Substitutions across an antibody interface on a DUF2007 domain

The antibody covers a patch of its target, a DUF2007 domain-containing protein from Chloroflexota, that is built mostly from two helices. One contributes L21, R23, N24 and A25 and runs into a loop with G26, I27 and E28. The other offers D54, Y55, N58, T61, V62, A65 and Y66. R52 and M1 sit at the edge. The patch is therefore mixed: greasy in places, with positive charge at R23 and R52 and negative charge at E28 and D54.

Both the structures and the binding verdicts here were computed, the verdicts from predicted complexes; nothing was measured. Each design was compared with the incumbent, the best design so far, and replaced it only if predicted binding improved. Residues are numbered sequentially along each chain, not by an antibody scheme.

Target sequence: MKWEVFATAPDQLTAESWLGLMRNAGIECKLQPGDTVAFLGVSGLPTRIMARSDYVQNALTVLNAYLGNSNAISSDNETTC

Starting antibody, heavy and light variable domains: VH: DVQLQESGPSLVKPSQTLSLTCSVTGDSISSYSWSWIRKFPGNRLEYMGYVSDDGDTGYNPSLKSRISITRDTSKNQYYLDLNSVTTEDTATYYCANRLGTYWGQGTLVTVSA VL: DIVLTQSPATLSVTPGNSVSLSCRASQSVMPVLHWYQQKSHESPRLLIKYSKVRESGIPSRFRGRGRGTRFRLSINSVETEDFGMYFCQQPSLNSSTFGGGTKLEIK

Predicted structure:
Amino acid sequence: MKWEVFATAPDQLTAESWLGLMRNAGIECKLQPGDTVAFLGVSGLPTRIMARSDYVQNALTVLNAYLGNSNAISSDNETTC
Amino acid sequence: DVQLQESGPSLVKPSQTLSLTCSVTGDSISSYSWSWIRKFPGNRLEYMGYVSDDGDTGYNPSLKSRISITRDTSKNQYYLDLNSVTTEDTATYYCANRLGTYWGQGTLVTVSA
Amino acid sequence: DIVLTQSPATLSVTPGNSVSLSCRASQSVMPVLHWYQQKSHESPRLLIKYSKVRESGIPSRFRGRGRGTRFRLSINSVETEDFGMYFCQQPSLNSSTFGGGTKLEIK
């Protein structure tokens, strides 16, 4: 099973919060190697997040539910089923 | 079509180790993360733990000192070892993928002197 | 650990009527809650994942709702094949828990 990027957070802090979200949802995720920094803080650059191939749709479902609840992201056409 | 089958002893004495095997057919065990779940008399379900498709594990904290979940990709099997069992470990044991979409039939294990 | 409390413990219903089962979490699980059915002598069957997404092959009469700490499973027009146990699950990686179950039985 391969790791696939399924989302890109606007910065490392947001990406790390999404890892926590995924862990609570039972989905193994990690940040793409090379997108992170540790010195005195976290990167402000876009940070890619990966899940195993068979979890990608579940990860998108969880993330979209979170973002829809938090930000009312209503025009997103990712879907269903 | 993915199928799971539990196997192992149906009777274990207290203080011994309960060892079960889940045999997987229809796909490689490297395609999924795999779990053990048990159902006690009285219909209570308990999540015991998982082994991921790359070999990482996560265990229920209440079992952490006694449980080991391992796999053998060459046999397409994964295993449960539960040490130091008591009569309170009497349950039906299920193997399942962690997504919960494939389950074995379950095997009853009785812990009795 | 997150405790899931299901109510009622037993629900008696005449086929054709609709029911709603409750699952309440001791702390927020967002919309991350699964529902399973288990009939006598069978393995659990995943019905609903992530609060409201029906698993493939599950009839549309099963619907999930809720987020945070309060979740419901609705079964519209209960059929005779629907009787059995229903469990909710929060699936967090190393502390997943199940509710105590609701028995759906014929009235």

The first design carried heavy-chain S33->F + heavy-chain G55->D + light-chain M30->F. In the starting antibody, S33 hydrogen-bonded to target E28, G55 had no steady contact, and M30 lay against target L21 and Y66. The combination was predicted to be deleterious, and the starting antibody stayed the incumbent. The model gave no reliable placement for the new side chains, so their contacts cannot be read. One possible reason is that phenylalanine at 33 cannot replace serine's side-chain hydrogen bond to E28.

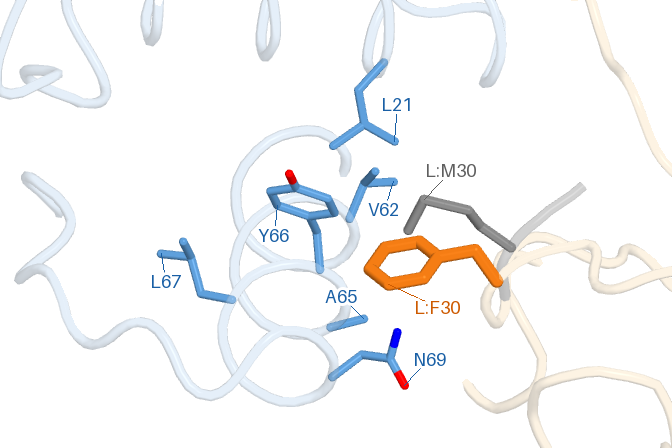
Light-chain M30->F, with the old side chain in gray, the new one in orange and target residues including L21, A65 and Y66 in blue. Here and below, any dashes link polar atoms that lie close in one sampled model; the text counts only contacts that most of the models share.

Next came light-chain M30->I + light-chain Y50->S. M30 still touched target L21 and Y66, while Y50 covered N58, T61 and V62 on the second helix. Computed binding went down sharply, and the incumbent was kept. Again the new contacts could not be placed with any trust. Serine is much smaller than tyrosine, so a loss of cover over that helix probably contributed, though M30 changed as well.

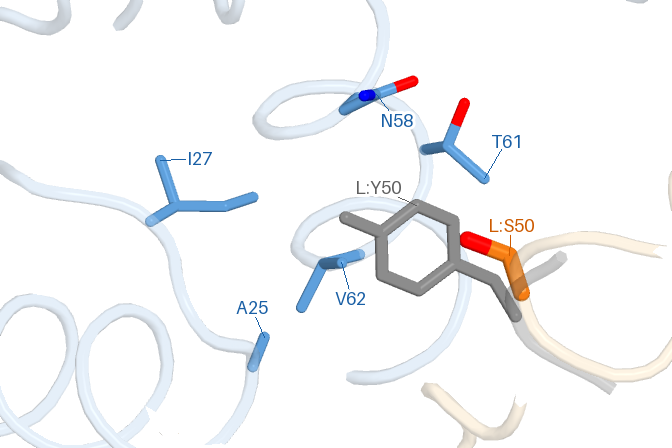
Light-chain Y50->S laid onto the earlier design's pose, near target residues N58, T61 and V62.

The third design paired heavy-chain L99->S with light-chain N94->D. L99 rested on target Y55, and N94 hydrogen-bonded to target R23. The pair was predicted to be beneficial and became the new incumbent. S99 still touched Y55, and D94 now formed a salt bridge with R23, while heavy-chain R98 lost its hydrogen bond to Y55. Placing a negative charge beside R23 is a likely source of the gain, but the two substitutions were not separated.

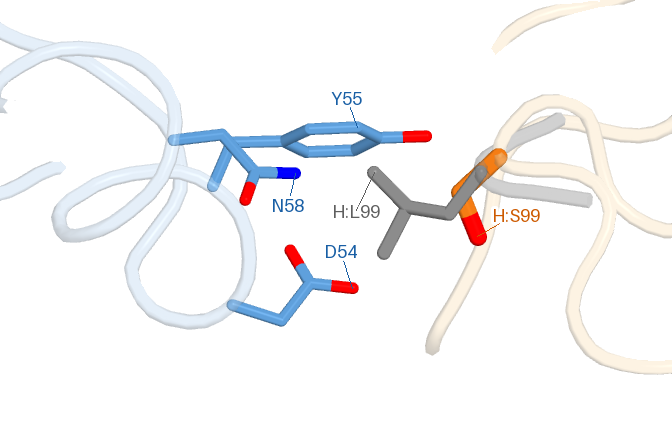
Heavy-chain L99->S beside target residues D54, Y55 and N58.

Heavy-chain Y32->N + light-chain Y50->W followed. Y32 had only slight contact with target M1 and D54; Y50 covered N58, T61 and V62 as before. Predicted binding was much weaker, so neither substitution was carried forward. No dependable contacts were available for either new residue. Tryptophan is bulkier than tyrosine and may not have fitted the space, but the design alone does not show which change did the harm.

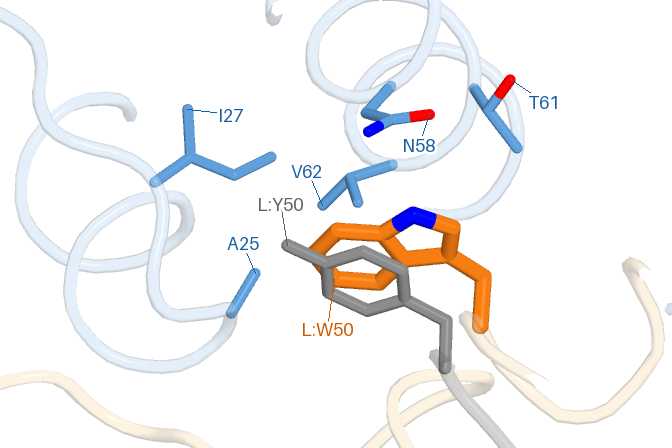
Light-chain Y50->W near target residues A25, N58, T61 and V62.

The light chain then took three substitutions together: V32->N + S92->N + L93->I. V32 touched target A25 and V62, S92 touched N24, and L93 paired backbone to backbone with R23 while covering R23, G26 and E28. Predicted binding improved, and all three were kept. N92 now hydrogen-bonded to N24 through both backbone and side chain, I93 kept its backbone pairing and added contact with I27, and N32 held on to A25. Light-chain Y50 and P91 also reached A25, although M30 let go of L21. The polar match between N92 and N24 may have helped, but credit belongs to the group.

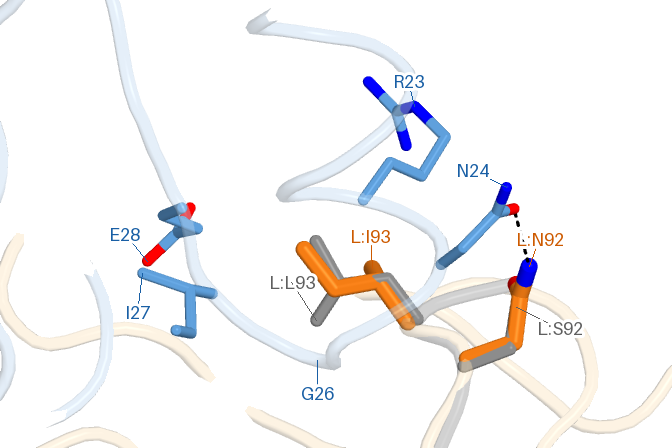
Light-chain S92->N and L93->I against target residues R23, N24, G26, I27 and E28.

Attention moved to the heavy chain with S52->G + D54->I + R98->I. S52 had only a marginal contact with target E28, D54 formed a salt bridge with R52, and R98 formed one with E28. This design was expected to reduce affinity, and the incumbent held. I54 had no steady contact and I98 rested on G26 instead. Light-chain I93 also lost I27, and D94 no longer lay against R23. Replacing two charged residues with greasy ones removed both salt bridges, the simplest explanation for the drop.

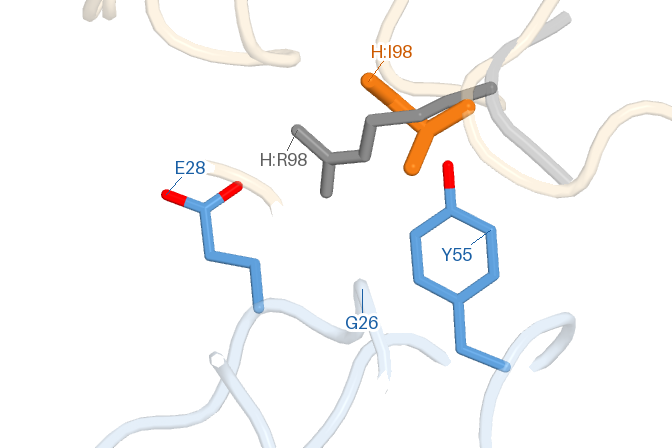
Heavy-chain R98->I near target residues G26, E28 and Y55.

Heavy-chain S99->A + light-chain N32->S + light-chain I93->S trimmed three side chains at once. S99 touched target Y55 and hydrogen-bonded to it through its backbone, N32 touched A25, and I93 covered R23, G26, I27 and E28. The result was predicted to be deleterious, and the incumbent stayed. A99 barely met Y55, while S32 still touched A25. S93 kept its backbone pairing with R23 and added a side-chain hydrogen bond to that residue's backbone, but lost G26, I27 and E28; light-chain Y50 also lost A25. The smaller, polar serine at 93 probably gave up useful greasy contact.

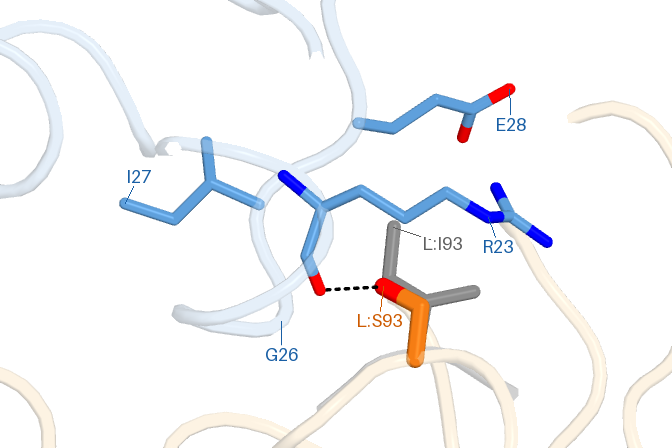
Light-chain I93->S against target residues R23, G26, I27 and E28.

Heavy-chain R98->Y + light-chain I93->T changed two of the same positions differently. R98 was paired with target E28, and I93 still spanned R23 to E28. Predicted binding was greatly reduced, leaving the incumbent in place. Neither new residue could be located reliably. Tyrosine carries no positive charge to answer E28, which may explain part of the loss.

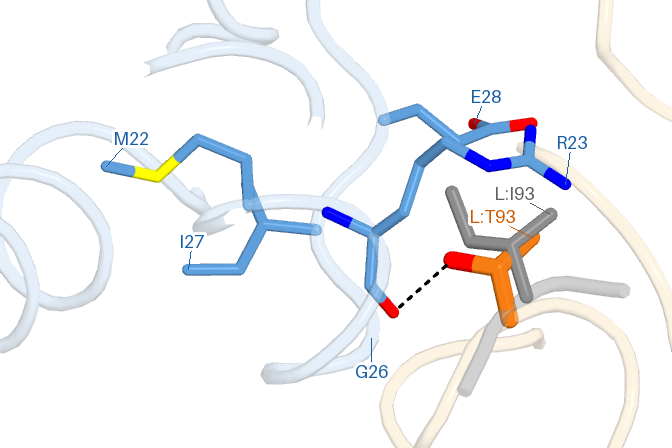
Light-chain I93->T near target residues R23, G26, I27 and E28.

Another design combined heavy-chain S99->Y + light-chain Y50->P + light-chain V53->T. S99 contacted target Y55, Y50 touched A25, N58 and V62 and hydrogen-bonded to the backbone of A25, and V53 only grazed T61. The prediction was strongly deleterious, so the incumbent was retained. Y99 gained contact with E28 and a hydrogen bond to its backbone, yet P50 merely brushed N58, T53 had no steady contact, and the whole pose shifted. Proline lacks tyrosine's ring and hydroxyl, so the lost contacts at 50 are a plausible cause.

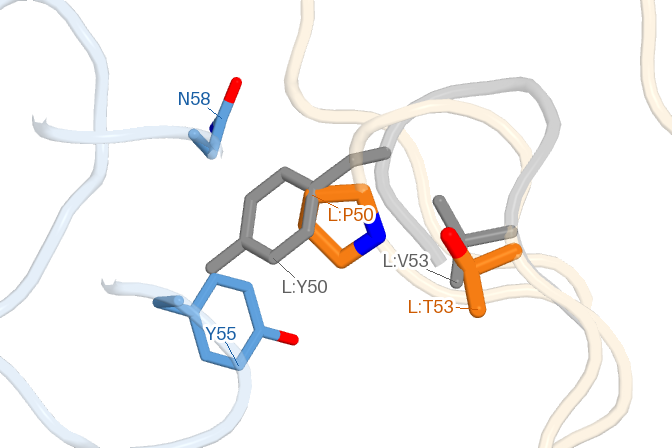
Light-chain Y50->P and V53->T, with the old binder laid onto the new pose, near target residues Y55 and N58.

Light-chain I93->V + light-chain D94->S tested neighbouring positions. I93 covered target R23, G26, I27 and E28; D94 formed a salt bridge with R23. Computed binding fell heavily, and both substitutions were dropped. V93 kept its backbone pairing and its contact with R23 and G26 but lost I27 and E28, while S94 had only a hydrogen bond to R23. Losing the negative charge opposite R23 probably mattered, though the shorter side chain at 93 may have too.

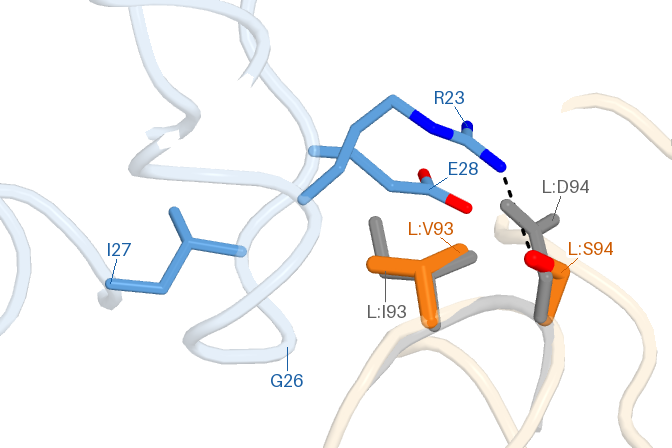
Light-chain I93->V and D94->S near target residues R23, G26, I27 and E28.

The next design joined heavy-chain Y32->N, seen earlier in other company, to light-chain P31->I. Y32 touched target D54, and P31 touched A65. Together they were predicted to be beneficial, and this design became the incumbent. N32 hydrogen-bonded to Y55, I31 spread over T61, V62 and A65, and light-chain M30 regained L21. Isoleucine's greasy side chain suits that stretch of helix, but N32 may share the credit.

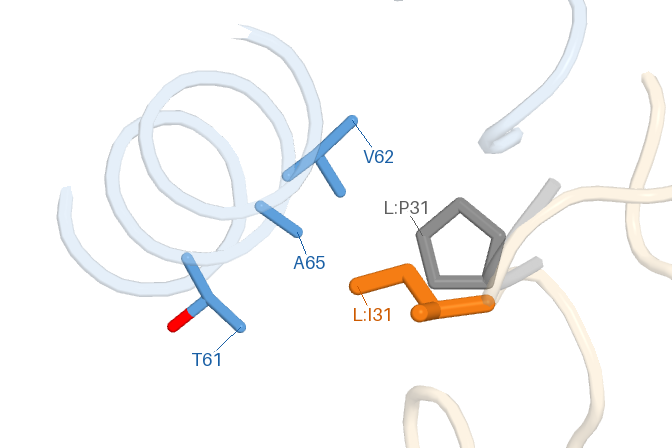
Light-chain P31->I against target residues T61, V62 and A65.

Light-chain I31->M + light-chain Y50->H then altered two neighbours on the second helix. I31 covered target T61, V62 and A65; Y50 touched A25, N58 and V62 and hydrogen-bonded to the backbone of A25. Predicted binding was far weaker, and the incumbent remained. M31 found no steady contact, and H50 kept A25 and V62 but lost N58 and the hydrogen bond. Methionine is more flexible than isoleucine, which may be why it did not settle there.

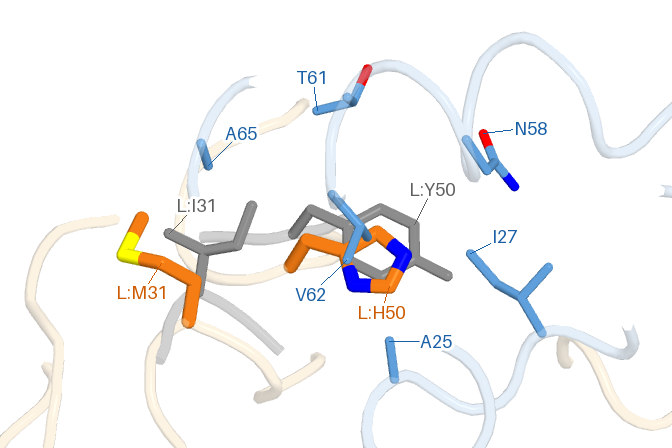
Light-chain I31->M and Y50->H near target residues A25, N58, T61, V62 and A65.

Light-chain Y50->R + light-chain V53->A came next. Y50 had the same contacts with target A25, N58 and V62, and V53 barely reached T61. The pair was predicted to be severely deleterious and was not carried forward. No trustworthy contacts emerged. Arginine would bring a charge to a spot bordered by nonpolar A25 and V62, a likely mismatch.

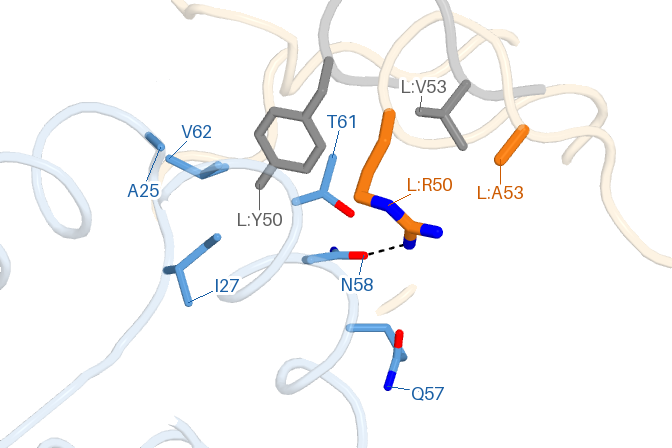
Light-chain Y50->R and V53->A near target residues A25, N58, T61 and V62.

Heavy-chain D54->E + heavy-chain G58->Y + light-chain P91->R followed. By now D54 had no steady contact, nor did G58, while P91 sat against target A25. This design was expected to reduce affinity greatly, and the incumbent was unchanged. The new side chains could not be placed with confidence. A long, charged arginine beside small, nonpolar A25 is the likeliest problem.

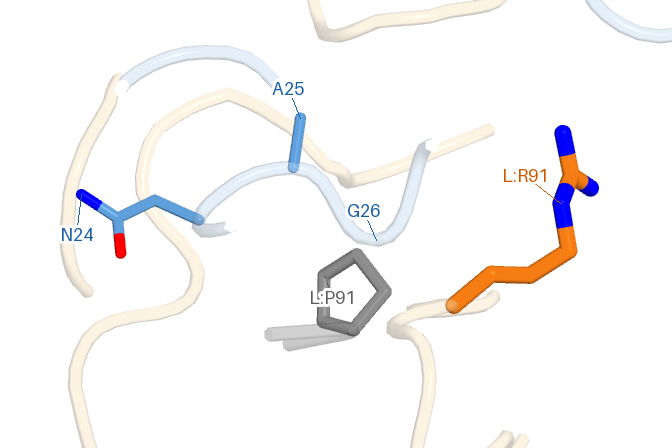
Light-chain P91->R near target residues N24, A25 and G26.

Heavy-chain G58->Y returned, now with light-chain N92->S. G58 touched nothing steadily, and N92 contacted and hydrogen-bonded to target N24. The pair was predicted to be neutral, so the incumbent was kept. Y58 only grazed E28, S92 touched N24 without the hydrogen bond, and heavy-chain Y50 gained a hydrogen bond to E28. That gain may have offset the loss, but the contacts do not settle it.

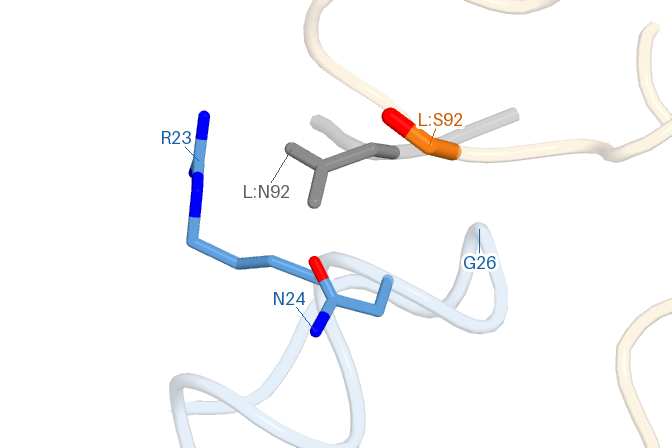
Light-chain N92->S near target residues R23, N24 and G26.

The best design was therefore the one that added heavy-chain Y32->N and light-chain P31->I, and its predicted binding was far stronger than that of the starting antibody.

Final antibody, heavy and light variable domains: VH: DVQLQESGPSLVKPSQTLSLTCSVTGDSISSNSWSWIRKFPGNRLEYMGYVSDDGDTGYNPSLKSRISITRDTSKNQYYLDLNSVTTEDTATYYCANRSGTYWGQGTLVTVSA VL: DIVLTQSPATLSVTPGNSVSLSCRASQSVMINLHWYQQKSHESPRLLIKYSKVRESGIPSRFRGRGRGTRFRLSINSVETEDFGMYFCQQPNIDSSTFGGGTKLEIK

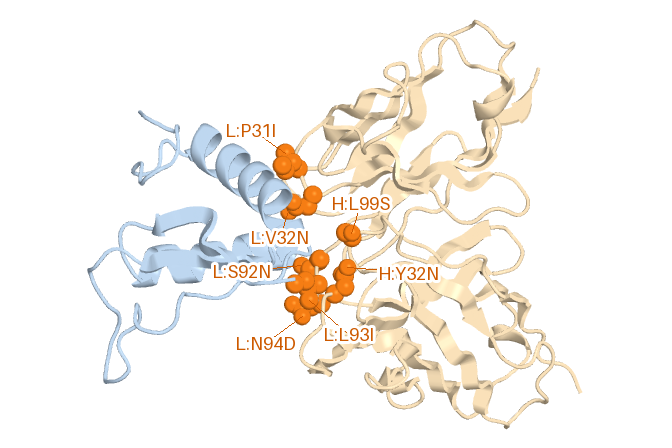
The whole final complex, with the target in pale blue, the antibody in pale orange and the side chains that differ from the start shown as orange spheres.

What does this target want from a binder? The predictions favor a light chain that does most of the gripping. At light-chain 50, tyrosine was never bettered: serine, tryptophan, proline, histidine and arginine all came with large predicted losses, though always alongside another substitution. At 93, isoleucine belonged to an improved design, whereas serine, threonine and valine appeared only in weaker ones; a branched, greasy side chain that reaches I27 and E28 looks best. At 94, aspartate suits target R23. At 31, isoleucine suits T61, V62 and A65, and methionine does not appear to. At 91, compact proline looks safer than arginine beside A25. Light-chain 92 seems more tolerant, since serine there cost nothing overall in its one pairing.

On the heavy chain, the predictions favor keeping R98 opposite E28, as both isoleucine and tyrosine accompanied losses. D53, never varied, pairs with R52 in the final model. Position 99 did well with a small serine, and position 32 accepted asparagine in the best design. The main things to avoid are removing charges that face R23 or E28, and shrinking or charging the side chains that cover A25 and the second helix. Because nearly every verdict belongs to a combination, single substitutions would be the clearest next test.